Engineer: The target is the small subunit of nitrite reductase (NADH): MTVILDREKLMGAPTASGWHRVCAIDELEPAWGEAALVGGKQVALFRTTPDEVLAVSQQDPATLSNVMARGIVGSRGSRPTIASPLHKEVYDLETGECFTNPELRLASYATRLVDGYVEVAV

The starting design is a minibinder of 69 residues: MIKLFESFLTEEEAIEMGEKIESSGLKDIQVELLEGNGLIVEASEETKKKLREFMRKQGGLNRLIPVIN

Structure prediction before any mutation:
Amino acid sequence: MTVILDREKLMGAPTASGWHRVCAIDELEPAWGEAALVGGKQVALFRTTPDEVLAVSQQDPATLSNVMARGIVGSRGSRPTIASPLHKEVYDLETGECFTNPELRLASYATRLVDGYVEVAV
Amino acid sequence: MIKLFESFLTEEEAIEMGEKIESSGLKDIQVELLEGNGLIVEASEETKKKLREFMRKQGGLNRLIPVIN
């Protein structure tokens, strides 16, 4: 077996599963959120550039509601952001950092493209 | 049969869509609410295409991404 789990998974990543193939990148609308159920977790996917997808938890840490795919995609400088559809909080899509409340963090997941398919490590 | 997932902003929207799907006349379909505002729809591959078209006609972009385990 030549496929090796990355170091984050080997160092006790949050899940026991590796990479999950979710969808073809061409199925995602640019700048729109899509919700997926991956390994028992709700994930929000955002196609931020023609060949880049970012993945975060559906669960808004401010409200505990699974709604983040319905939020508004934006940017602060070069940082892509997601604004909660139910609350005023804005999160960095890459790091999960909340710009308005440092005690909040939106879970984010590693992503990659393999043969035009989006894969997510959850 | 394949399980498909979609989420909505509110529970009421998810319930309304579930009811529309159940009354659509599509065959070999099962609908289940998940965590109040999500839907899991189980359908055959043949019905999947018709289901996506039906949902698009209801006025939104609903992808129905397969449940991944």
């Amino acid at each position: 077996m030549t496929v090796i789990l990355d170091r984050e998974k080997l160092m006790g990543a949050p899940t026991a599963s590796g990479w999950h193939r979710v969808c073809a990148i061409d199925e995602l609308e640019p700048a729109w959120g899509e919700a997926a159920l991956v390994g028992g977790k709700q994930v929000a996917l955002f196609r931020t550039t023609p060949d880049e997808v970012l993945a975060v938890s559906q669960q808004d840490p401010a409200t505990l509601s699974n709604v983040m795919a319905r939020g508004i995609v934006g940017s602060r400088g070069s940082r892509p952001t997601i604004a909660s559809p139910l609350h005023k909080e804005v999160y960095d899509l890459e790091t999960g950092e909340c710009f308005t409340n440092p005690e909040l963090r939106l879970a984010s997941y590693a992503t990659r493209l393999v043969d035009g398919y989006v894969e997510v490590a959850v | 049969m394949i399980k498909l997932f979609e989420s909505f902003l509110t529970e009421e929207e998810a319930i309304e869509m579930g009811e529309k799907i159940e009354s659509s006349g599509l065959k070999d379909i099962q609908v289940e609410l998940l965590e109040g505002n999500g839907l899991i729809v189980e359908a055959s591959e043949e019905t999947k295409k018709k289901l996506r078209e039906f949902m698009r006609k209801q006025g939104g972009l609903n992808r129905l991404i397969p449940v991944i385990n």

What is the site like?

Analyst: Target strands provide a largely nonpolar patch, including V22, A35, A36, L37 and V38. The site also takes in the acidic E27, E29 and E34, the aromatic W32, the basic R70 on a helix, and loop residues such as V67 and P85. All the structures and binding changes here are a computational model's predictions, not observations.

Engineer: What does I68V do, near the binder's C-terminus?

Analyst: Predicted affinity rises, and the variant becomes the running best. Either side chain rests against target H20, V22 and V38, while the backbone hydrogen-bonds to target L37 and G39. The unchanged contacts do not explain the gain.

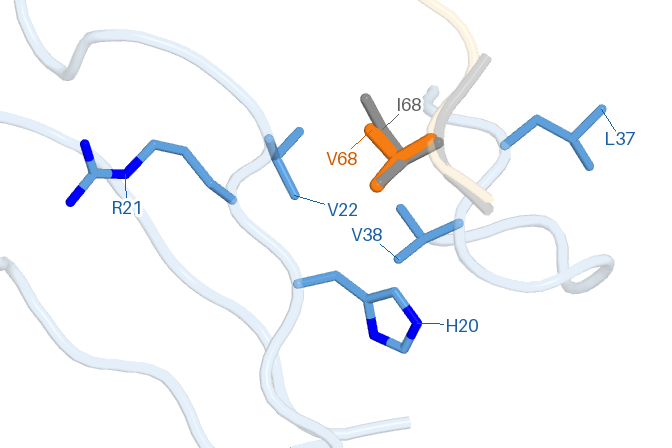
I68V beside target H20, V22, L37 and V38, with the old side chain gray, the new one orange and target residues blue. In every panel, a dashed line is a polar contact in that particular model; the text follows the consensus of the predictions, so the two can differ.

Engineer: What about F5H, in the binder's first strand?

Analyst: It is a far poorer predicted binder, so F5 stays. The phenylalanine lies against target A35, A36, L37 and Q42, whereas the histidine variant cannot be placed reliably. A smaller, more polar ring probably suits this patch badly.

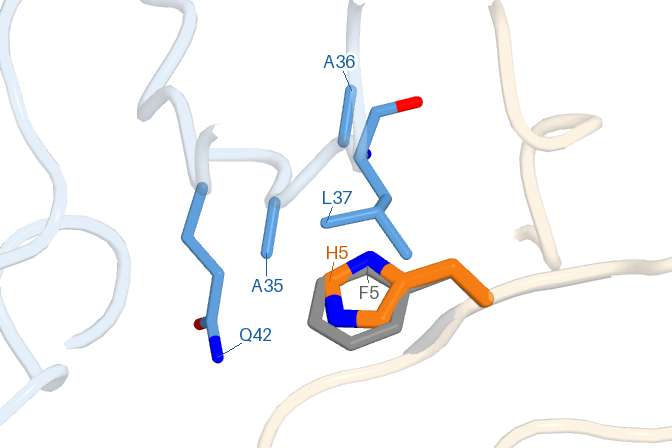
F5H laid onto the earlier pose, with target A35, A36, L37 and Q42.

Engineer: And E6D together with I65N?

Analyst: The pair comes out far behind in the prediction and is dropped. On the first strand, binder E6 forms a salt bridge with target R70, which the shorter aspartate hardly reaches. In the loop, I65N trades nonpolar contact with target A36 for a hydrogen bond to the A35 backbone. Hydrogen bonds from binder E35 and N37 also disappear. Neither substitution can be blamed alone.

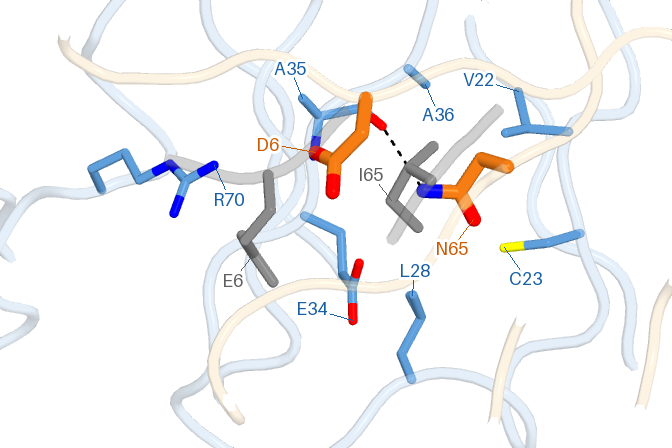
I65N and E6D with target E34, A35, A36 and R70.

Engineer: How does L34Y fare, on the second strand?

Analyst: It is predicted to bind more tightly and joins the running best. Tyrosine sits against target L37 as leucine does, and binder E35 loses a hydrogen bond to target N66. The broader ring may cover L37 better, though the contacts do not establish that.

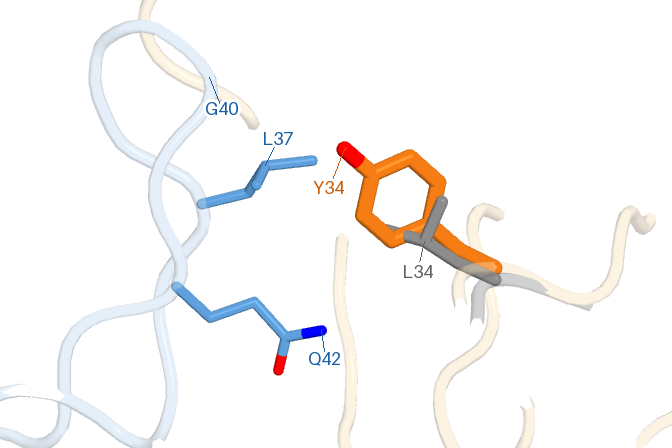
L34Y with target L37, G40 and Q42.

Engineer: What happens with G60E, in a binder loop?

Analyst: This is expected to be a stronger binder, and it is carried forward. Glycine has no lasting contact, while glutamate forms a salt bridge with target R70, a plausible source of the gain. Elsewhere, binder L9 gains contact with R70, and binder S7 and N62 gain hydrogen bonds to the target's N66 backbone and W32, respectively.

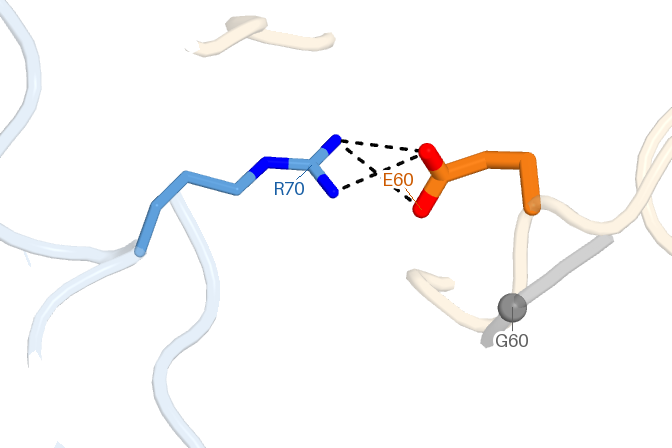
G60E with target R70.

Engineer: Suppose E6D is paired with N62Y?

Analyst: Predicted affinity falls, and neither is kept. Binder D6 loses the salt bridge to target R70 but remains near the like charge of target E34. At loop position 62, tyrosine leans on target W32 and R70, giving up asparagine's hydrogen bonds to W32 and the G33 backbone. Binder R52 also loses its salt bridge with target E27. Either substitution could be responsible.

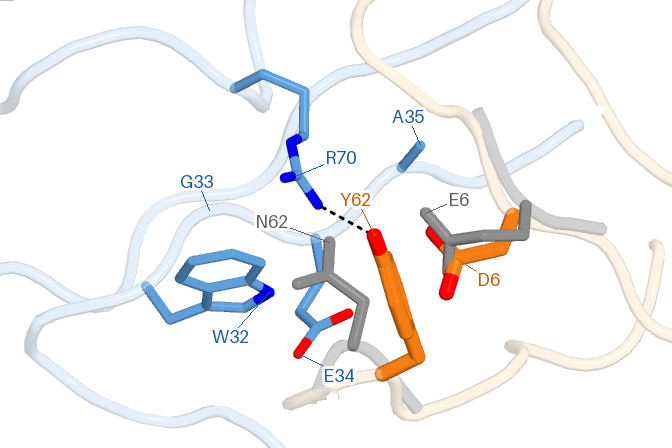
N62Y and E6D with target W32, G33, E34 and R70.

Engineer: Does N69D, at the binder's C-terminus, matter?

Analyst: Predicted affinity is about the same, so N69 remains. Both residues hydrogen-bond to target H20 through the backbone, which may be why the side chain makes little difference.

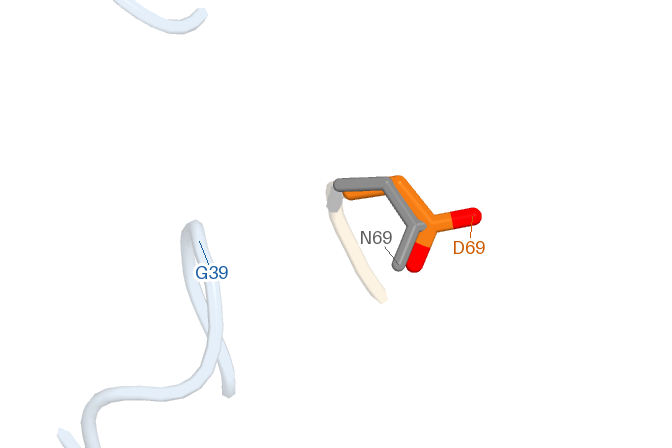
N69D with target G39.

Engineer: What about the loop neighbors, L61R and N62Q?

Analyst: They come out roughly level in the prediction, leaving the running best unchanged. Arginine keeps leucine's contact with target W32 and adds a salt bridge to target E29. Glutamine retains the hydrogen bond to the target's G33 backbone, adds one to the A69 backbone and touches R70, but meets W32 without a hydrogen bond. Extra contacts need not add up to a predicted gain.

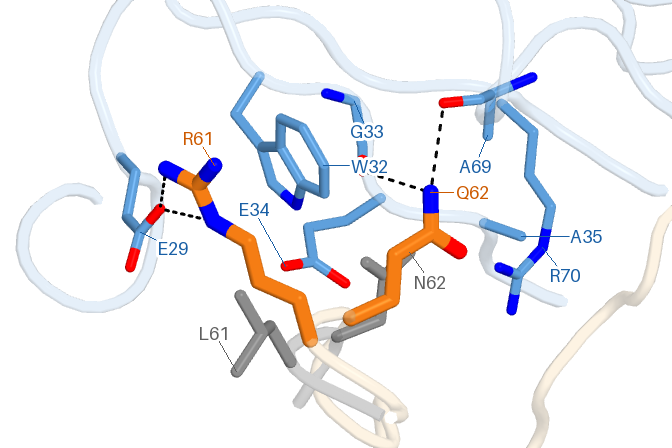
N62Q and L61R with target E29, W32, G33, A69 and R70.

Engineer: And F8R, just after the first strand?

Analyst: It is expected to be a much weaker binder and is set aside. Binder F8 only grazes target N66, V67 and R70, yet the arginine variant has no dependable placement. Such light contacts do not explain the loss. Perhaps phenylalanine supports the shape of the binder's own loop.

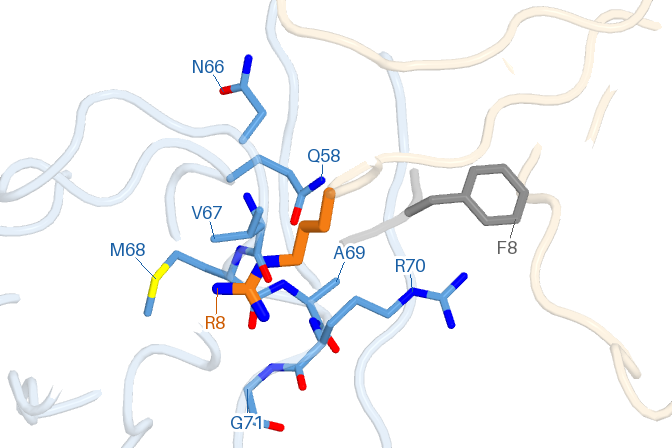
F8R laid onto the earlier pose, with target Q58, N66, V67 and R70.

Engineer: How does the trial with R63Y and V67M go?

Analyst: The variant is predicted to bind more weakly, so neither loop substitution stays. Tyrosine keeps the backbone hydrogen bond to target E34, but loses arginine's salt bridge with target E29 and hydrogen bond to the E27 backbone. Methionine touches target L37 just as valine does. Binder N62 gains a hydrogen bond to E34, while binder R52 loses its bridge to E27. Removing a positive charge beside these acids is a plausible cost, though it is not isolated.

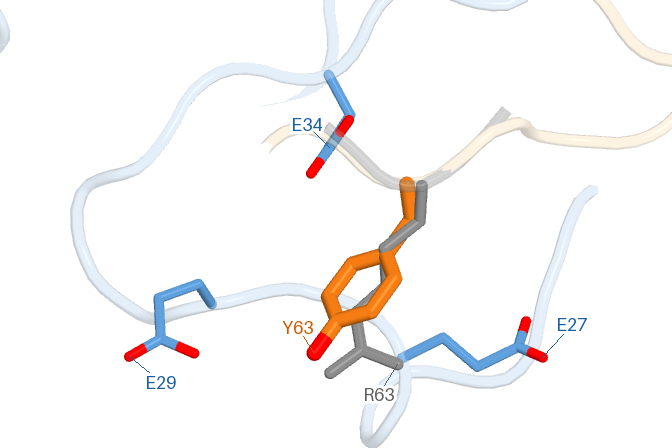
R63Y with target E27, E29 and E34.

Engineer: What of L9P with V68I?

Analyst: That gives a poorer predicted binder, and the running best holds. At loop position 9, proline keeps leucine's contact with target R70 but loses P85, and the bridge from binder R52 to target E27 goes too. Isoleucine 68 makes the same contacts as valine but undoes an earlier favorable substitution, so both changes may contribute.

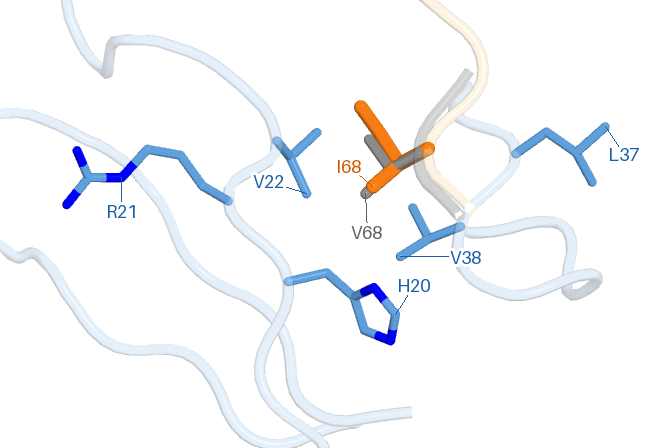
V68I with target H20, V22, L37 and V38.

Engineer: What does F5P do?

Analyst: Predicted affinity falls sharply, so F5 is retained. No reliable bound arrangement emerges. Proline removes the aromatic ring covering target A35, A36 and L37, and it lacks the backbone NH used in strand pairing, so both packing and strand structure may suffer.

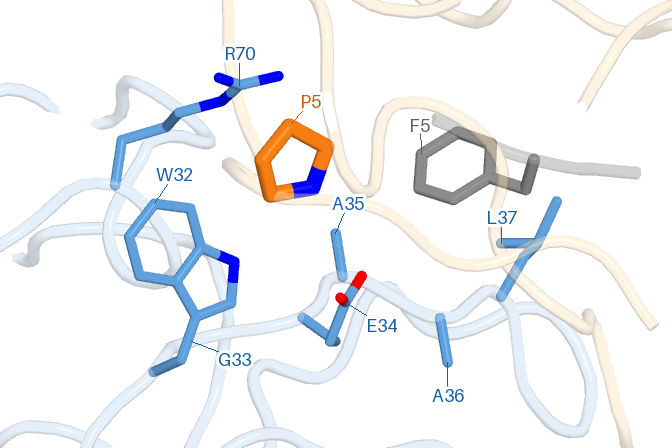
F5P laid onto the earlier pose, with target E34, A35, A36 and L37.

Engineer: And F8I?

Analyst: It comes out far behind in the prediction and is discarded. Of phenylalanine's light contacts, isoleucine keeps only target R70, and the binder shifts. Binder L9 leaves target P85, N37 loses its hydrogen bond to target N66, and E60 loses its bridge to R70. Being nonpolar seems insufficient here, and phenylalanine's shape may matter.

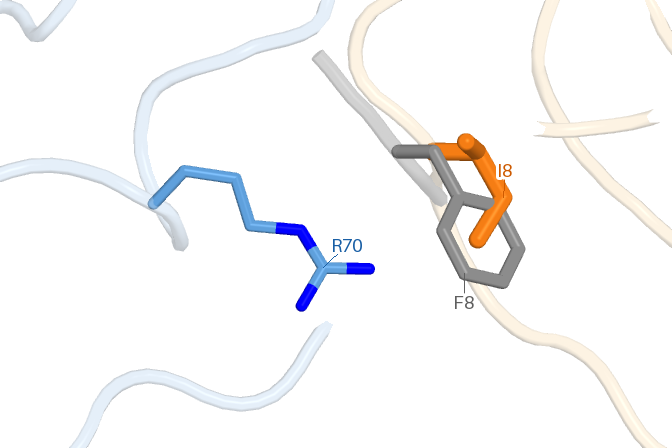
F8I with target R70, the old binder laid onto the new pose.

Engineer: How does R63K compare?

Analyst: It is predicted to bind about equally well, and R63 stays. Lysine loses some packing but preserves the salt bridge with target E29 and the hydrogen bonds to target E27 and E34. Alongside the tyrosine variant, this suggests that positive charge matters more than which basic residue supplies it.

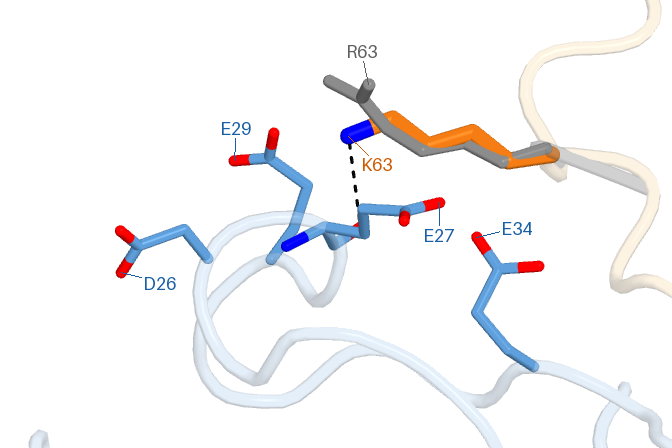
R63K with target D26, E27, E29 and E34.

Engineer: What if E6L is combined with L61R?

Analyst: The result is a better predicted binder and becomes the running best. Leucine 6 gives up the salt bridge to target R70, but also removes a negative charge near target E34. Arginine 61 again pairs with target E29 while resting on W32. Binder N62 switches a hydrogen bond from W32 to E34 and gains contact with R70, while binder S7 and R52 lose their links to target N66 and E27. Relief of repulsion may help, since L61R with N62Q makes little difference, but neither substitution appears alone.

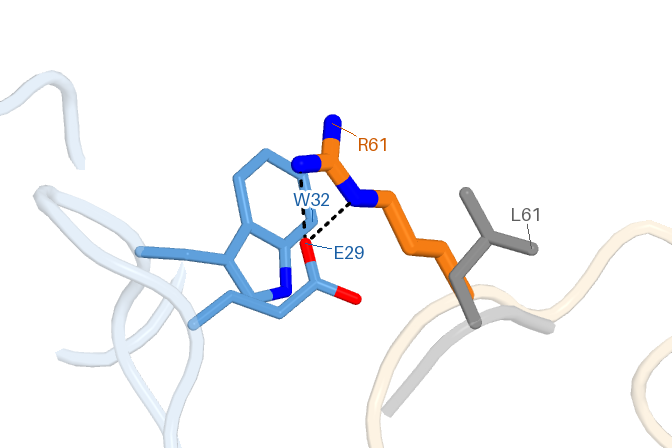
L61R with target E29 and W32.

Engineer: What does F5H do in this background?

Analyst: It is predicted to bind more weakly, by a smaller margin than before, and is not kept. Histidine holds on to target L37 and Q42 but loses A35 and A36. Binder L9 and N62 also lose contact with target R70, although L9 gains target L86 and binder I65 gains target E34. Phenylalanine again appears to cover the nonpolar patch better.

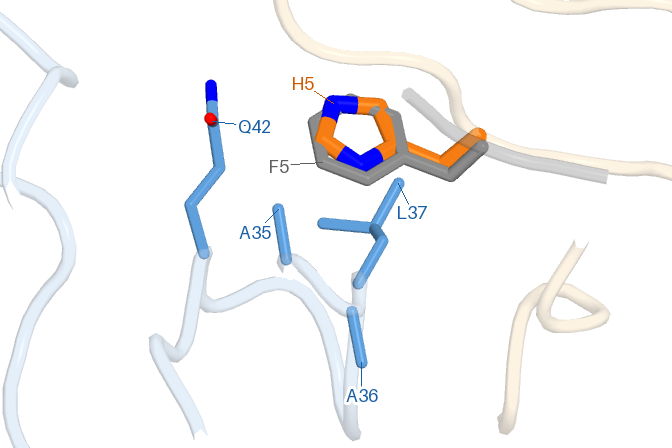
F5H with target A35, A36, L37 and Q42.

Engineer: And F8Q with N62Y?

Analyst: Predicted affinity falls steeply, so both are left out. The variant cannot be positioned with confidence, leaving no new contacts to compare with those of binder N62 at target W32, G33, E34 and R70. The other F8 replacements make position 8 a suspect, but N62Y also belongs to an earlier losing pair.

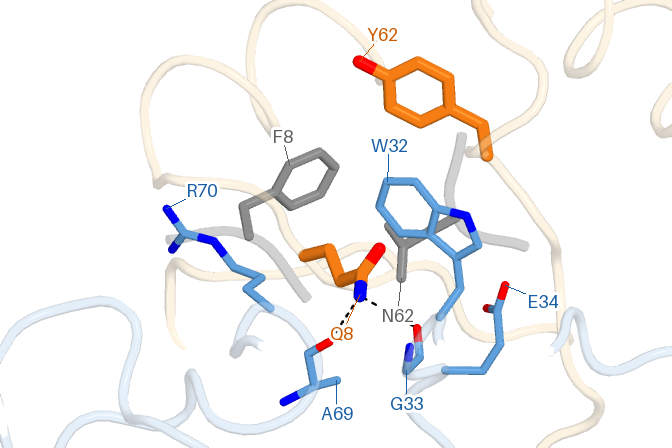
N62Y and F8Q with target W32, G33, E34, A69 and R70.

Engineer: How about L9W?

Analyst: It is a much poorer predicted binder, so L9 stays. Tryptophan keeps target R70 and P85 and exchanges V67 for L86. Binder R61 loses its bridge to target E29, and binder N62 loses its contacts with W32 and G33, while binder Y34 and I40 gain contacts at target G40 and L37. The bulky ring may be accommodated at the expense of another part of the interface.

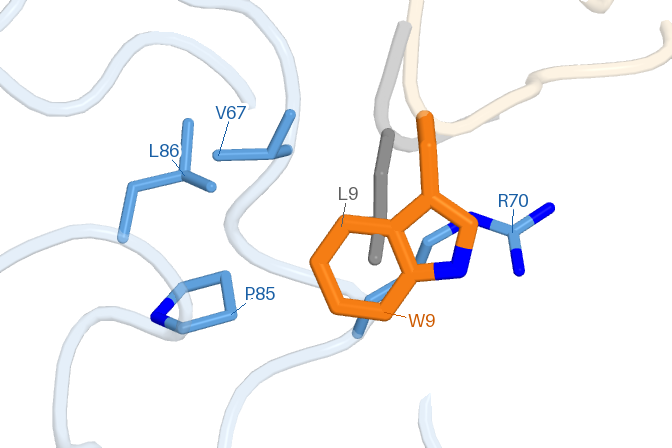
L9W with target V67, R70, P85 and L86.

Engineer: Which design is best overall?

Analyst: The one carrying E6L, L34Y, G60E, L61R and I68V. It is predicted to bind far more tightly than the start, with a confidently modelled interface.

Its sequence is: MIKLFLSFLTEEEAIEMGEKIESSGLKDIQVELYEGNGLIVEASEETKKKLREFMRKQGERNRLIPVVN

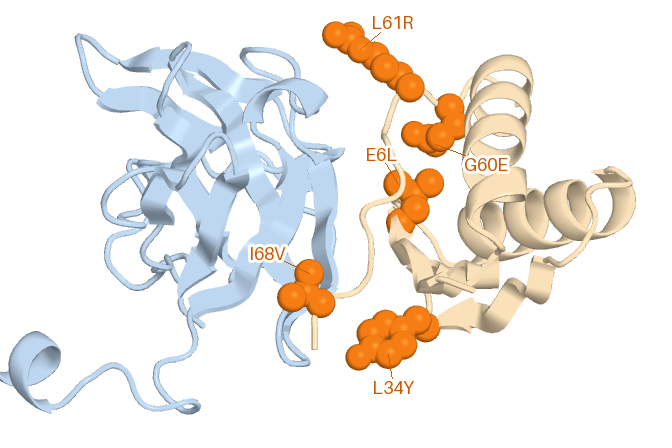
The whole final complex, with the target pale blue, the binder pale orange and side chains that differ from the start as orange spheres.

Engineer: So what does this target want from a binder?

Analyst: The predictions favor hydrophobic cover for the target's strands. Binder F5 spans target A35 to L37, supported by binder Y34, I65 and V67. At binder position 68, whose backbone pairs with the target's, valine is preferred to isoleucine. Binder L9 suits the surface around target P85, and F8 is worth keeping despite its slight contact.

They also favor complementary charges: glutamate at binder position 60 for target R70, arginine or lysine at 63 for target E27 and E29, and arginine at 61 in combination with leucine at 6. Binder S7, E35, N37 and N62 supply hydrogen bonds.

They disfavor histidine or proline at 5, arginine or isoleucine at 8, and tryptophan at 9. Aspartate at 6, glutamine at 8, proline at 9, tyrosine at 62 or 63, asparagine at 65 and methionine at 67 appear only in losing pairs, so the case against each is less certain.